Single side-chain changes in a minibinder against a cyanobacterial STAS domain protein

Target, a STAS domain-containing protein from Cyanophyceae (possibly one domain of it): MNILLRPQRNLDIKGASLLQQKILNLMPIPEHSVWVIDLIEVNTIDHFGLTALVAIRKVARQHQCRLFLLNMKPSVRSMLEITELDLEFDEIDSLEYAFDAKIHLVLC

Starting minibinder, 71 residues: MKSLSKKEFLLQMASALDYLLNKLKRRRKRRKEKGDDDDEEEEKIDRVFSEFAEALEELDKAIEELEKEAQ

The predicted pose of the binder on its target:
Amino acid sequence: MNILLRPQRNLDIKGASLLQQKILNLMPIPEHSVWVIDLIEVNTIDHFGLTALVAIRKVARQHQCRLFLLNMKPSVRSMLEITELDLEFDEIDSLEYAFDAKIHLVLC
Amino acid sequence: MKSLSKKEFLLQMASALDYLLNKLKRRRKRRKEKGDDDDEEEEKIDRVFSEFAEALEELDKAIEELEKEAQ
């Protein structure tokens, strides 16, 4: 199952919590699924958001899944660069490179 | 339906936060070794480190409280 997760608010304590809760509610997810976090609506990210991204990446790896970030704005990229997480997450330019198949949009 | 317990969730968050603190610590060490002394960037890194360290302390206390409730 290929999933597009689109947080609808900045990734602070509430936004991060909503994102993580949505992922937990989707479990179990088939192994080798592709997960995309679409950051188009995210203008800022704090330590709660970064922690959530790291935890989500760990969960995805535990299930043999691939995790990509999409539409990262400069403010979010700057925070990832401070923590050097920009080196640990794969970015994609568009959904065409991630999927030939059906994708499930999940608004968080 | 499978769900993570509240304790397991907090432990995953604590592990992720500790990982982030170690990354920031290594970045601060590399900047010192290079002699890179951009005060604005250094202050930003120090502020983020302090915020993460405080968050980890609060998270550890919350985990301890959950363990006491389970007794």
């Amino acid at each position: 199952m290929n999933i597009l997760l689109r947080p609808q608010r900045n990734l602070d304590i509430k936004g991060a919590s909503l994102l993580q809760q949505k992922i937990l509610n989707l479990m179990p997810i088939p192994e080798h699924s592709v997960w995309v976090i679409d950051l188009i609506e995210v203008n800022t990210i704090d330590h709660f958001g970064l922690t959530a991204l790291v935890a989500i990446r760990k969960v995805a790896r535990q299930h043999q899944c691939r995790l990509f970030l999409l539409n990262m704005k400069p403010s979010v990229r700057s925070m990832l660069e401070i923590t050097e997480l920009d080196l640990e997450f794969d970015e994609i330019d568009s959904l065409e490179y991630a999927f030939d198949a059906k994708i499930h949009l999940v608004l968080c | 339906m499978k769900s993570l317990s509240k304790k397991e969730f907090l432990l995953q968050m604590a592990s992720a936060l500790d990982y982030l603190l170690n990354k920031l610590k290594r970045r601060r060490k590399r900047r010192k070794e290079k002699g890179d002394d951009d005060d604005e960037e250094e202050e930003k890194i120090d502020r983020v480190f302090s915020e993460f360290a405080e968050a980890l302390e609060e998270l550890d206390k919350a985990i301890e409280e959950l363990e006491k409730e389970a007794q």

The site was a mostly helical surface of the target, including the stretches from His47 to His63 and from Met79 to Glu88, with both nonpolar and charged side chains. All structures and outcomes here come from computation, and no affinity was measured. Each trial changed one binder residue in the parent, the best design up to that point. The starting design, mainly a pair of helices, could not be placed confidently on the target.

Trial 1 made K23R in the binder's first helix, where Lys23 had no assignable contacts. Predicted affinity stayed about the same, and the change was dropped. Arginine kept the positive charge on a larger end group, and the pose remained uncertain.

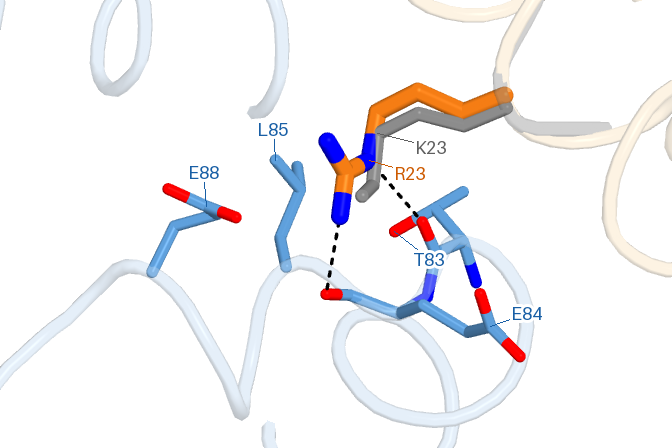
K23R, with the old side chain in gray, the new one in orange, and target Thr83, Glu84, Leu85 and Glu88 in blue. Only one of the repeated predictions is pictured each time, with dashes for its possible hydrogen bonds; only those that persist from model to model count as bonds in the text.

Trial 2 replaced the same lysine with an aromatic residue, K23Y. This was a poorer predicted binder and was set aside. With neither design confidently placed, contacts could not explain the result, although the tolerance of arginine hinted that positive charge or flexibility mattered here.

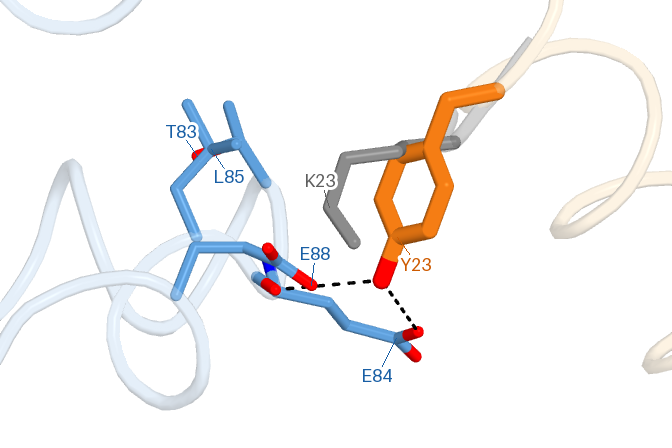
K23Y, shown with target Thr83, Glu84, Leu85 and Glu88.

Trial 3 reversed a charge in the binder's N-terminal loop with K2D. Lys2 had no known partner on the target. The change was predicted to be harmless, but it left the pose unresolved and was not kept.

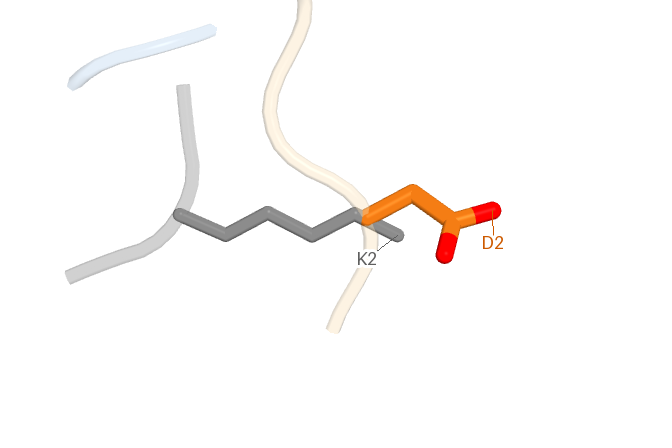
K2D, with the old binder laid onto the new pose and no target residue near enough to draw.

In trial 4, L24V shortened a first-helix leucine whose contacts were likewise undefined. Predicted affinity held level, so the parent stayed. The smaller, branched valine brought no reliable placement.

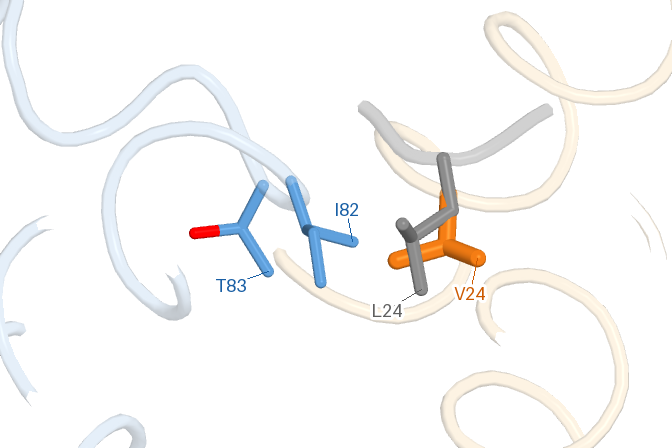
L24V beside target Ile82 and Thr83.

Trial 5 tested L24T at the same leucine. The prediction was again about equal to the parent's, and the change was dropped. Threonine resembles valine in shape but carries a hydroxyl; without a settled interface, the result said little about which chemistry this position preferred.

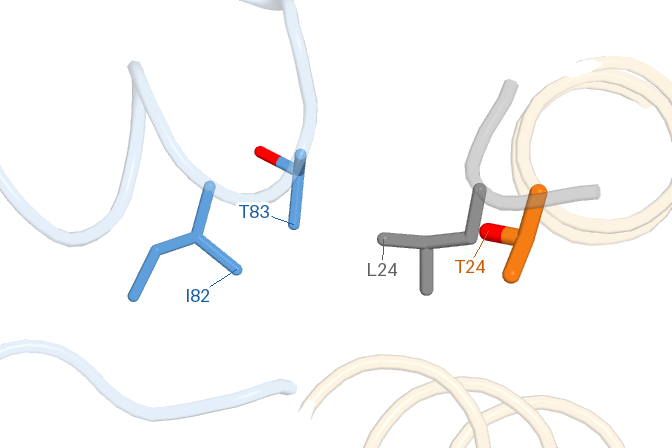
L24T beside target Ile82 and Thr83.

Trial 6 made L17E, exchanging a nonpolar first-helix residue of unknown contacts for an acid. Predicted affinity was essentially unchanged, and leucine was retained. The binder still lacked a dependable pose, so this did not show that the interface could accept a charge there.

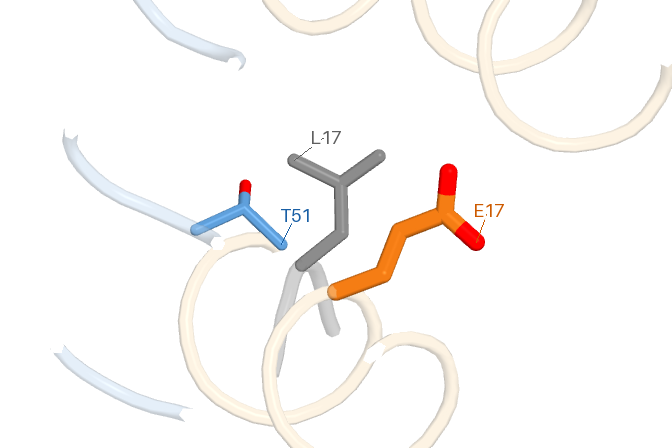
L17E, shown with target Thr51.

In trial 7, R27G removed the side chain of binder Arg27, which also had no established partner. This was neither a better nor a poorer predicted binder, and it was not adopted. Glycine tends to weaken helices, but the placement was too uncertain for a structural reading.

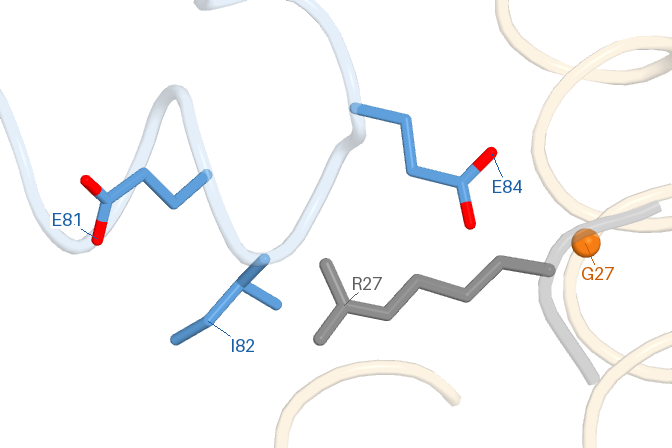
R27G near target Glu81, Ile82 and Glu84.

Trial 8 moved to the binder's second helix with A55S, adding a hydroxyl to an alanine with no defined contacts. Predicted affinity rose, and this design became the parent. The binder now took a confident pose, in which its Ser55 formed a hydrogen bond with target His47 and lay against target Phe48. A small polar side chain able to pair with the histidine probably helped to fix the helix in place.

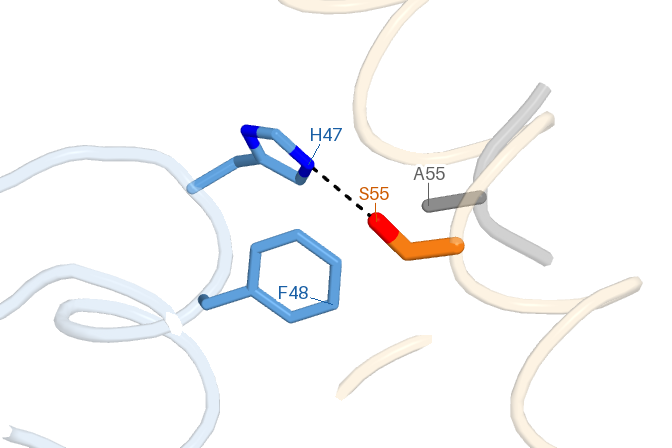
A55S with target His47 and Phe48.

Trial 9 made E51Q. Binder Glu51 had rested against target His47 and shared a hydrogen bond with it. The change was predicted to be harmless but offered no gain, and it was left out. Gln51 kept the packing without the hydrogen bond, while binder Leu20 gained contact with target Thr83. The glutamate's charge and its bond therefore appeared dispensable.

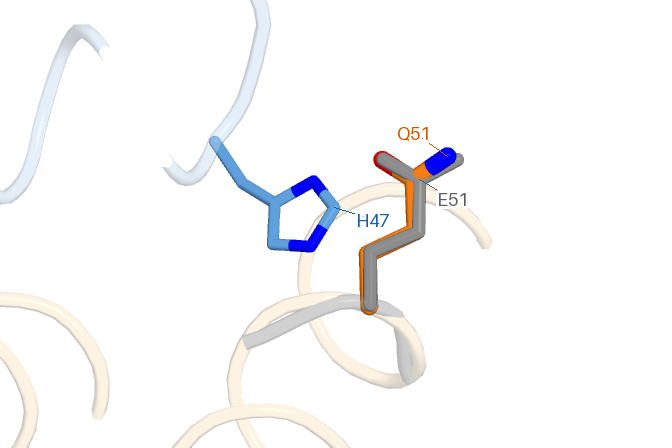
E51Q next to target His47.

Trial 10 enlarged binder Val48, which had touched target Ile82, through V48I. Predicted affinity hardly moved, and valine stayed. Ile48 met target Met79 instead, while binder Ile45 picked up Ile82. Binder Lys23 and Arg27 gained contacts with target Glu84, but binder Leu24 and Arg27 stopped packing on Ile82, and Arg27 lost its hydrogen bond to the backbone of target Glu81. These gains and losses may have cancelled.

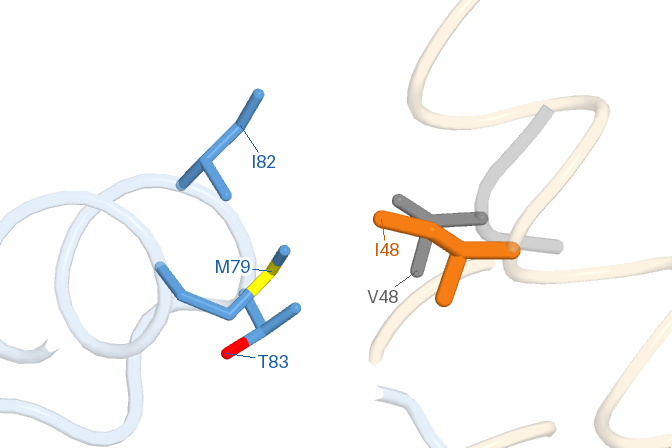
V48I among target Met79, Ile82 and Thr83.

Trial 11 introduced L17M where binder Leu17 had lain against target Thr51. The result was a better predicted binder and was carried forward. Met17 reached target Phe48 as well as Thr51, plausibly because its longer, unbranched side chain could extend to the aromatic ring. Elsewhere, binder Leu20 gained target Thr83 and binder Lys44 gained target Ile82. Binder Phe52 left Thr83, and binder Glu51 lost its hydrogen bond to target His47, again suggesting that this bond was not essential.

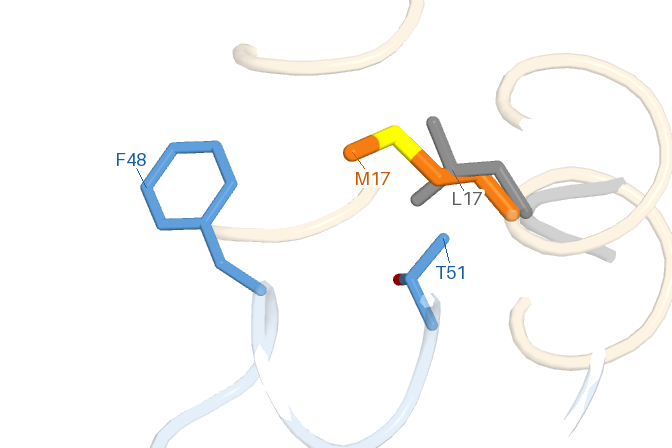
L17M with target Phe48 and Thr51.

Trial 12 made L24Q. In the current parent, binder Leu24 sat against target Ile82 and Thr83. Predicted affinity fell sharply, and the change was rejected. The confident pose was lost, probably because a polar amide was a poor substitute for leucine against the isoleucine. Valine and threonine had seemed harmless here, but they had been tested in a parent with no settled interface to lose.

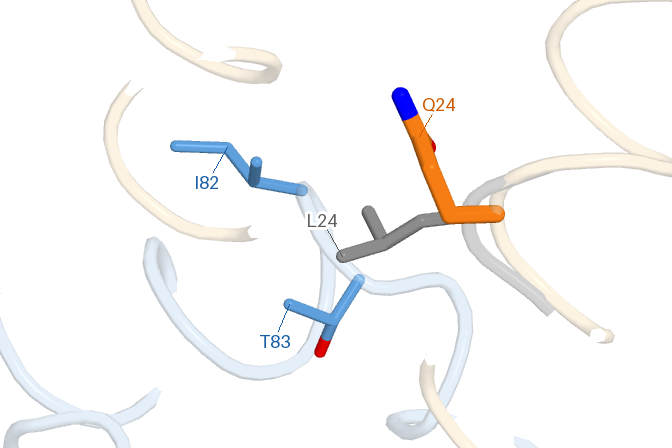
L24Q facing target Ile82 and Thr83.

In trial 13, S55V replaced the binder serine that bonded to target His47 and touched target Phe48. This was a far poorer predicted binder, so serine was retained. The design could no longer be placed reliably. Valine cannot form the side-chain hydrogen bond, and its branching may also have crowded the site. Since the smaller alanine had also given an uncertain pose, the missing hydroxyl was the simplest explanation.

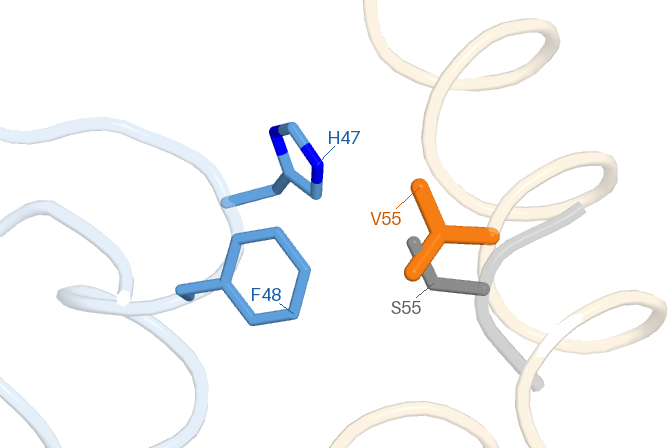
S55V facing target His47 and Phe48.

Trial 14 made Q12L in the first helix, where binder Gln12 had only grazed target Ala55, Val59 and Gln62. The change was predicted to be helpful and entered the parent. Leu12 settled against target Ala55 and Lys58, and its nonpolar side chain probably suited the alanine methyl and the hydrocarbon part of the lysine better than an amide had. Binder Arg27 also gained contact with target Glu84, while binder Leu20 lost target Thr51.

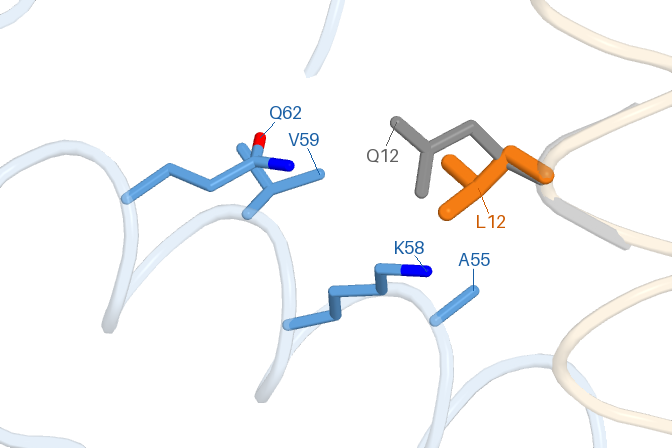
Q12L with target Ala55, Lys58, Val59 and Gln62.

Trial 15 removed a hydroxyl with Y19F. Binder Tyr19 had packed against target Val54 and Glu88 and formed a hydrogen bond with the latter. Predicted affinity fell steeply, and tyrosine was kept. Phe19 touched both residues but could not make the bond. Binder Leu20 regained target Thr51, whereas binder Met17 lost target Phe48, and binder Arg27 lost both its bond to the backbone of target Ile82 and its contact with target Glu84. The hydroxyl may thus have helped to position much of the helix.

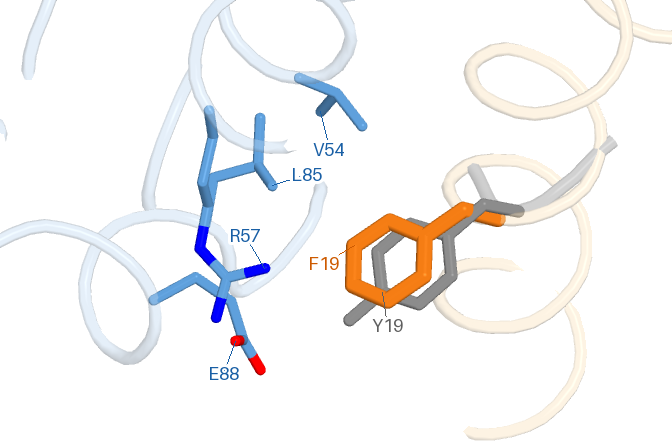
Y19F with target Val54, Arg57, Leu85 and Glu88.

Trial 16 exchanged one basic residue for another, R27K. Binder Arg27 had formed hydrogen bonds with the backbone of target Glu81 and Ile82 and had lain against Ile82 and Glu84. Predicted affinity rose, and the variant became the parent. Lys27 kept the backbone bonds and the Glu84 contact but no longer packed on Ile82, and binder Met1 lost contact with target Pro28. The contacts did not explain the gain, though the compact amine may have fitted the backbone carbonyls more easily.

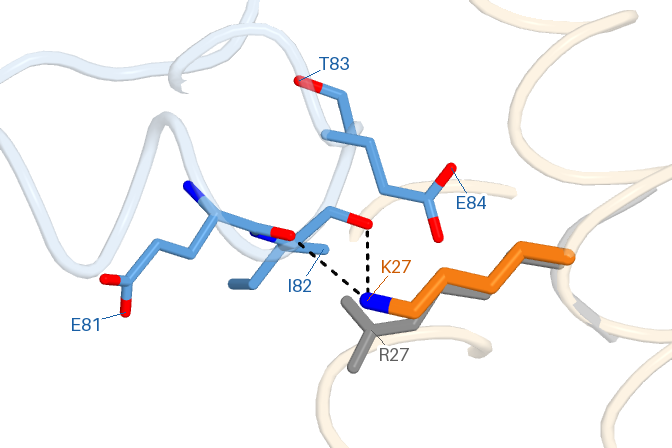
R27K with target Glu81, Ile82, Thr83 and Glu84.

Trial 17 made K7I early in the first helix, where binder Lys7 had no persistent contact with the target. Predicted affinity remained about level, and the change was not taken up. Ile7 also made no lasting contact, so the added nonpolar surface apparently found nothing on the target to cover.

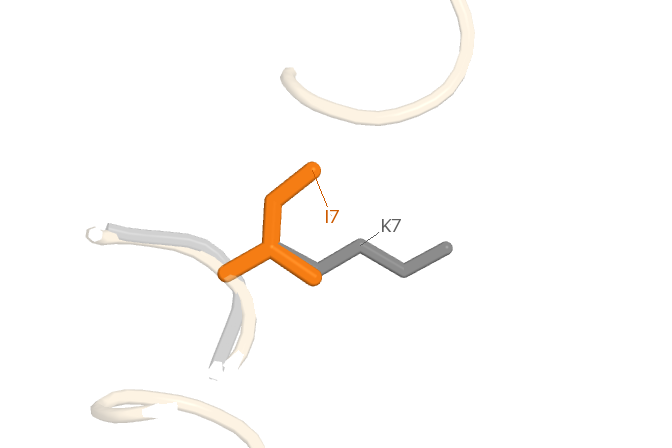
K7I, with no target residue close enough to be drawn.

The best design overall was that of trial 16, carrying Q12L/L17M/R27K/A55S. It was a far better predicted binder than the start and had a confidently modelled interface.

Final sequence: MKSLSKKEFLLLMASAMDYLLNKLKRKRKRRKEKGDDDDEEEEKIDRVFSEFAESLEELDKAIEELEKEAQ

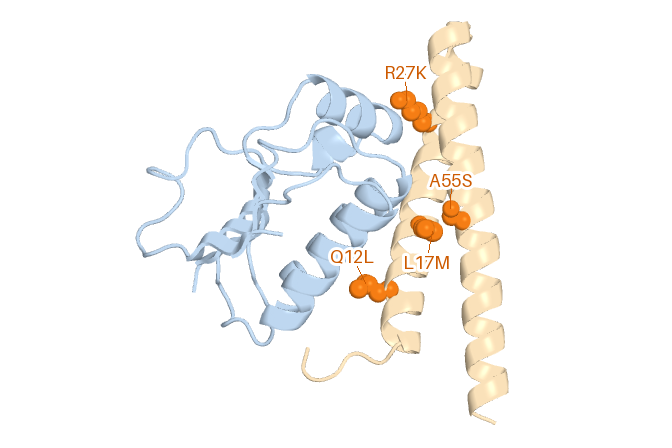
The whole final complex, with the target in pale blue, the binder in pale orange and the side chains that differ from the start as orange spheres.

For this target, the predictions favored a largely nonpolar face on the binder's first helix. Leucine at position 12 covered target Ala55 and Lys58, methionine at 17 spanned target Phe48 and Thr51, and leucine at 24 met target Ile82 and Thr83. Other binder residues filled out the interface without being tested: Phe9 lay on target Gln20 and Leu24, Ala16 on target Thr51, Val54 and Ala55, and Leu20 on target Leu50, Val54, Thr83 and Leu85. From the second helix, binder Phe52 met target His47 and Leu50, and binder Val48 met target Met79 and Ile82, with no predicted advantage for isoleucine in its place.

The predictions also favored well-placed polar groups around that face, above all serine at binder position 55 for target His47 and tyrosine at 19 for target Glu88. Basic side chains suited the target's Glu81 to Glu88 stretch. Lysine was preferred to arginine at 27 for bonding to the backbone, while binder Lys23 and Arg30 formed salt bridges with target Glu88 and Glu84, respectively. The changes to avoid, by these predictions, were loss of the hydroxyl at 19 or 55, glutamine at 24 and, on weaker evidence, tyrosine at 23. The changes tried at binder positions 2, 7 and 51 made little difference, although tolerance seen before the binder had a settled pose was a weak guide to what the interface would accept.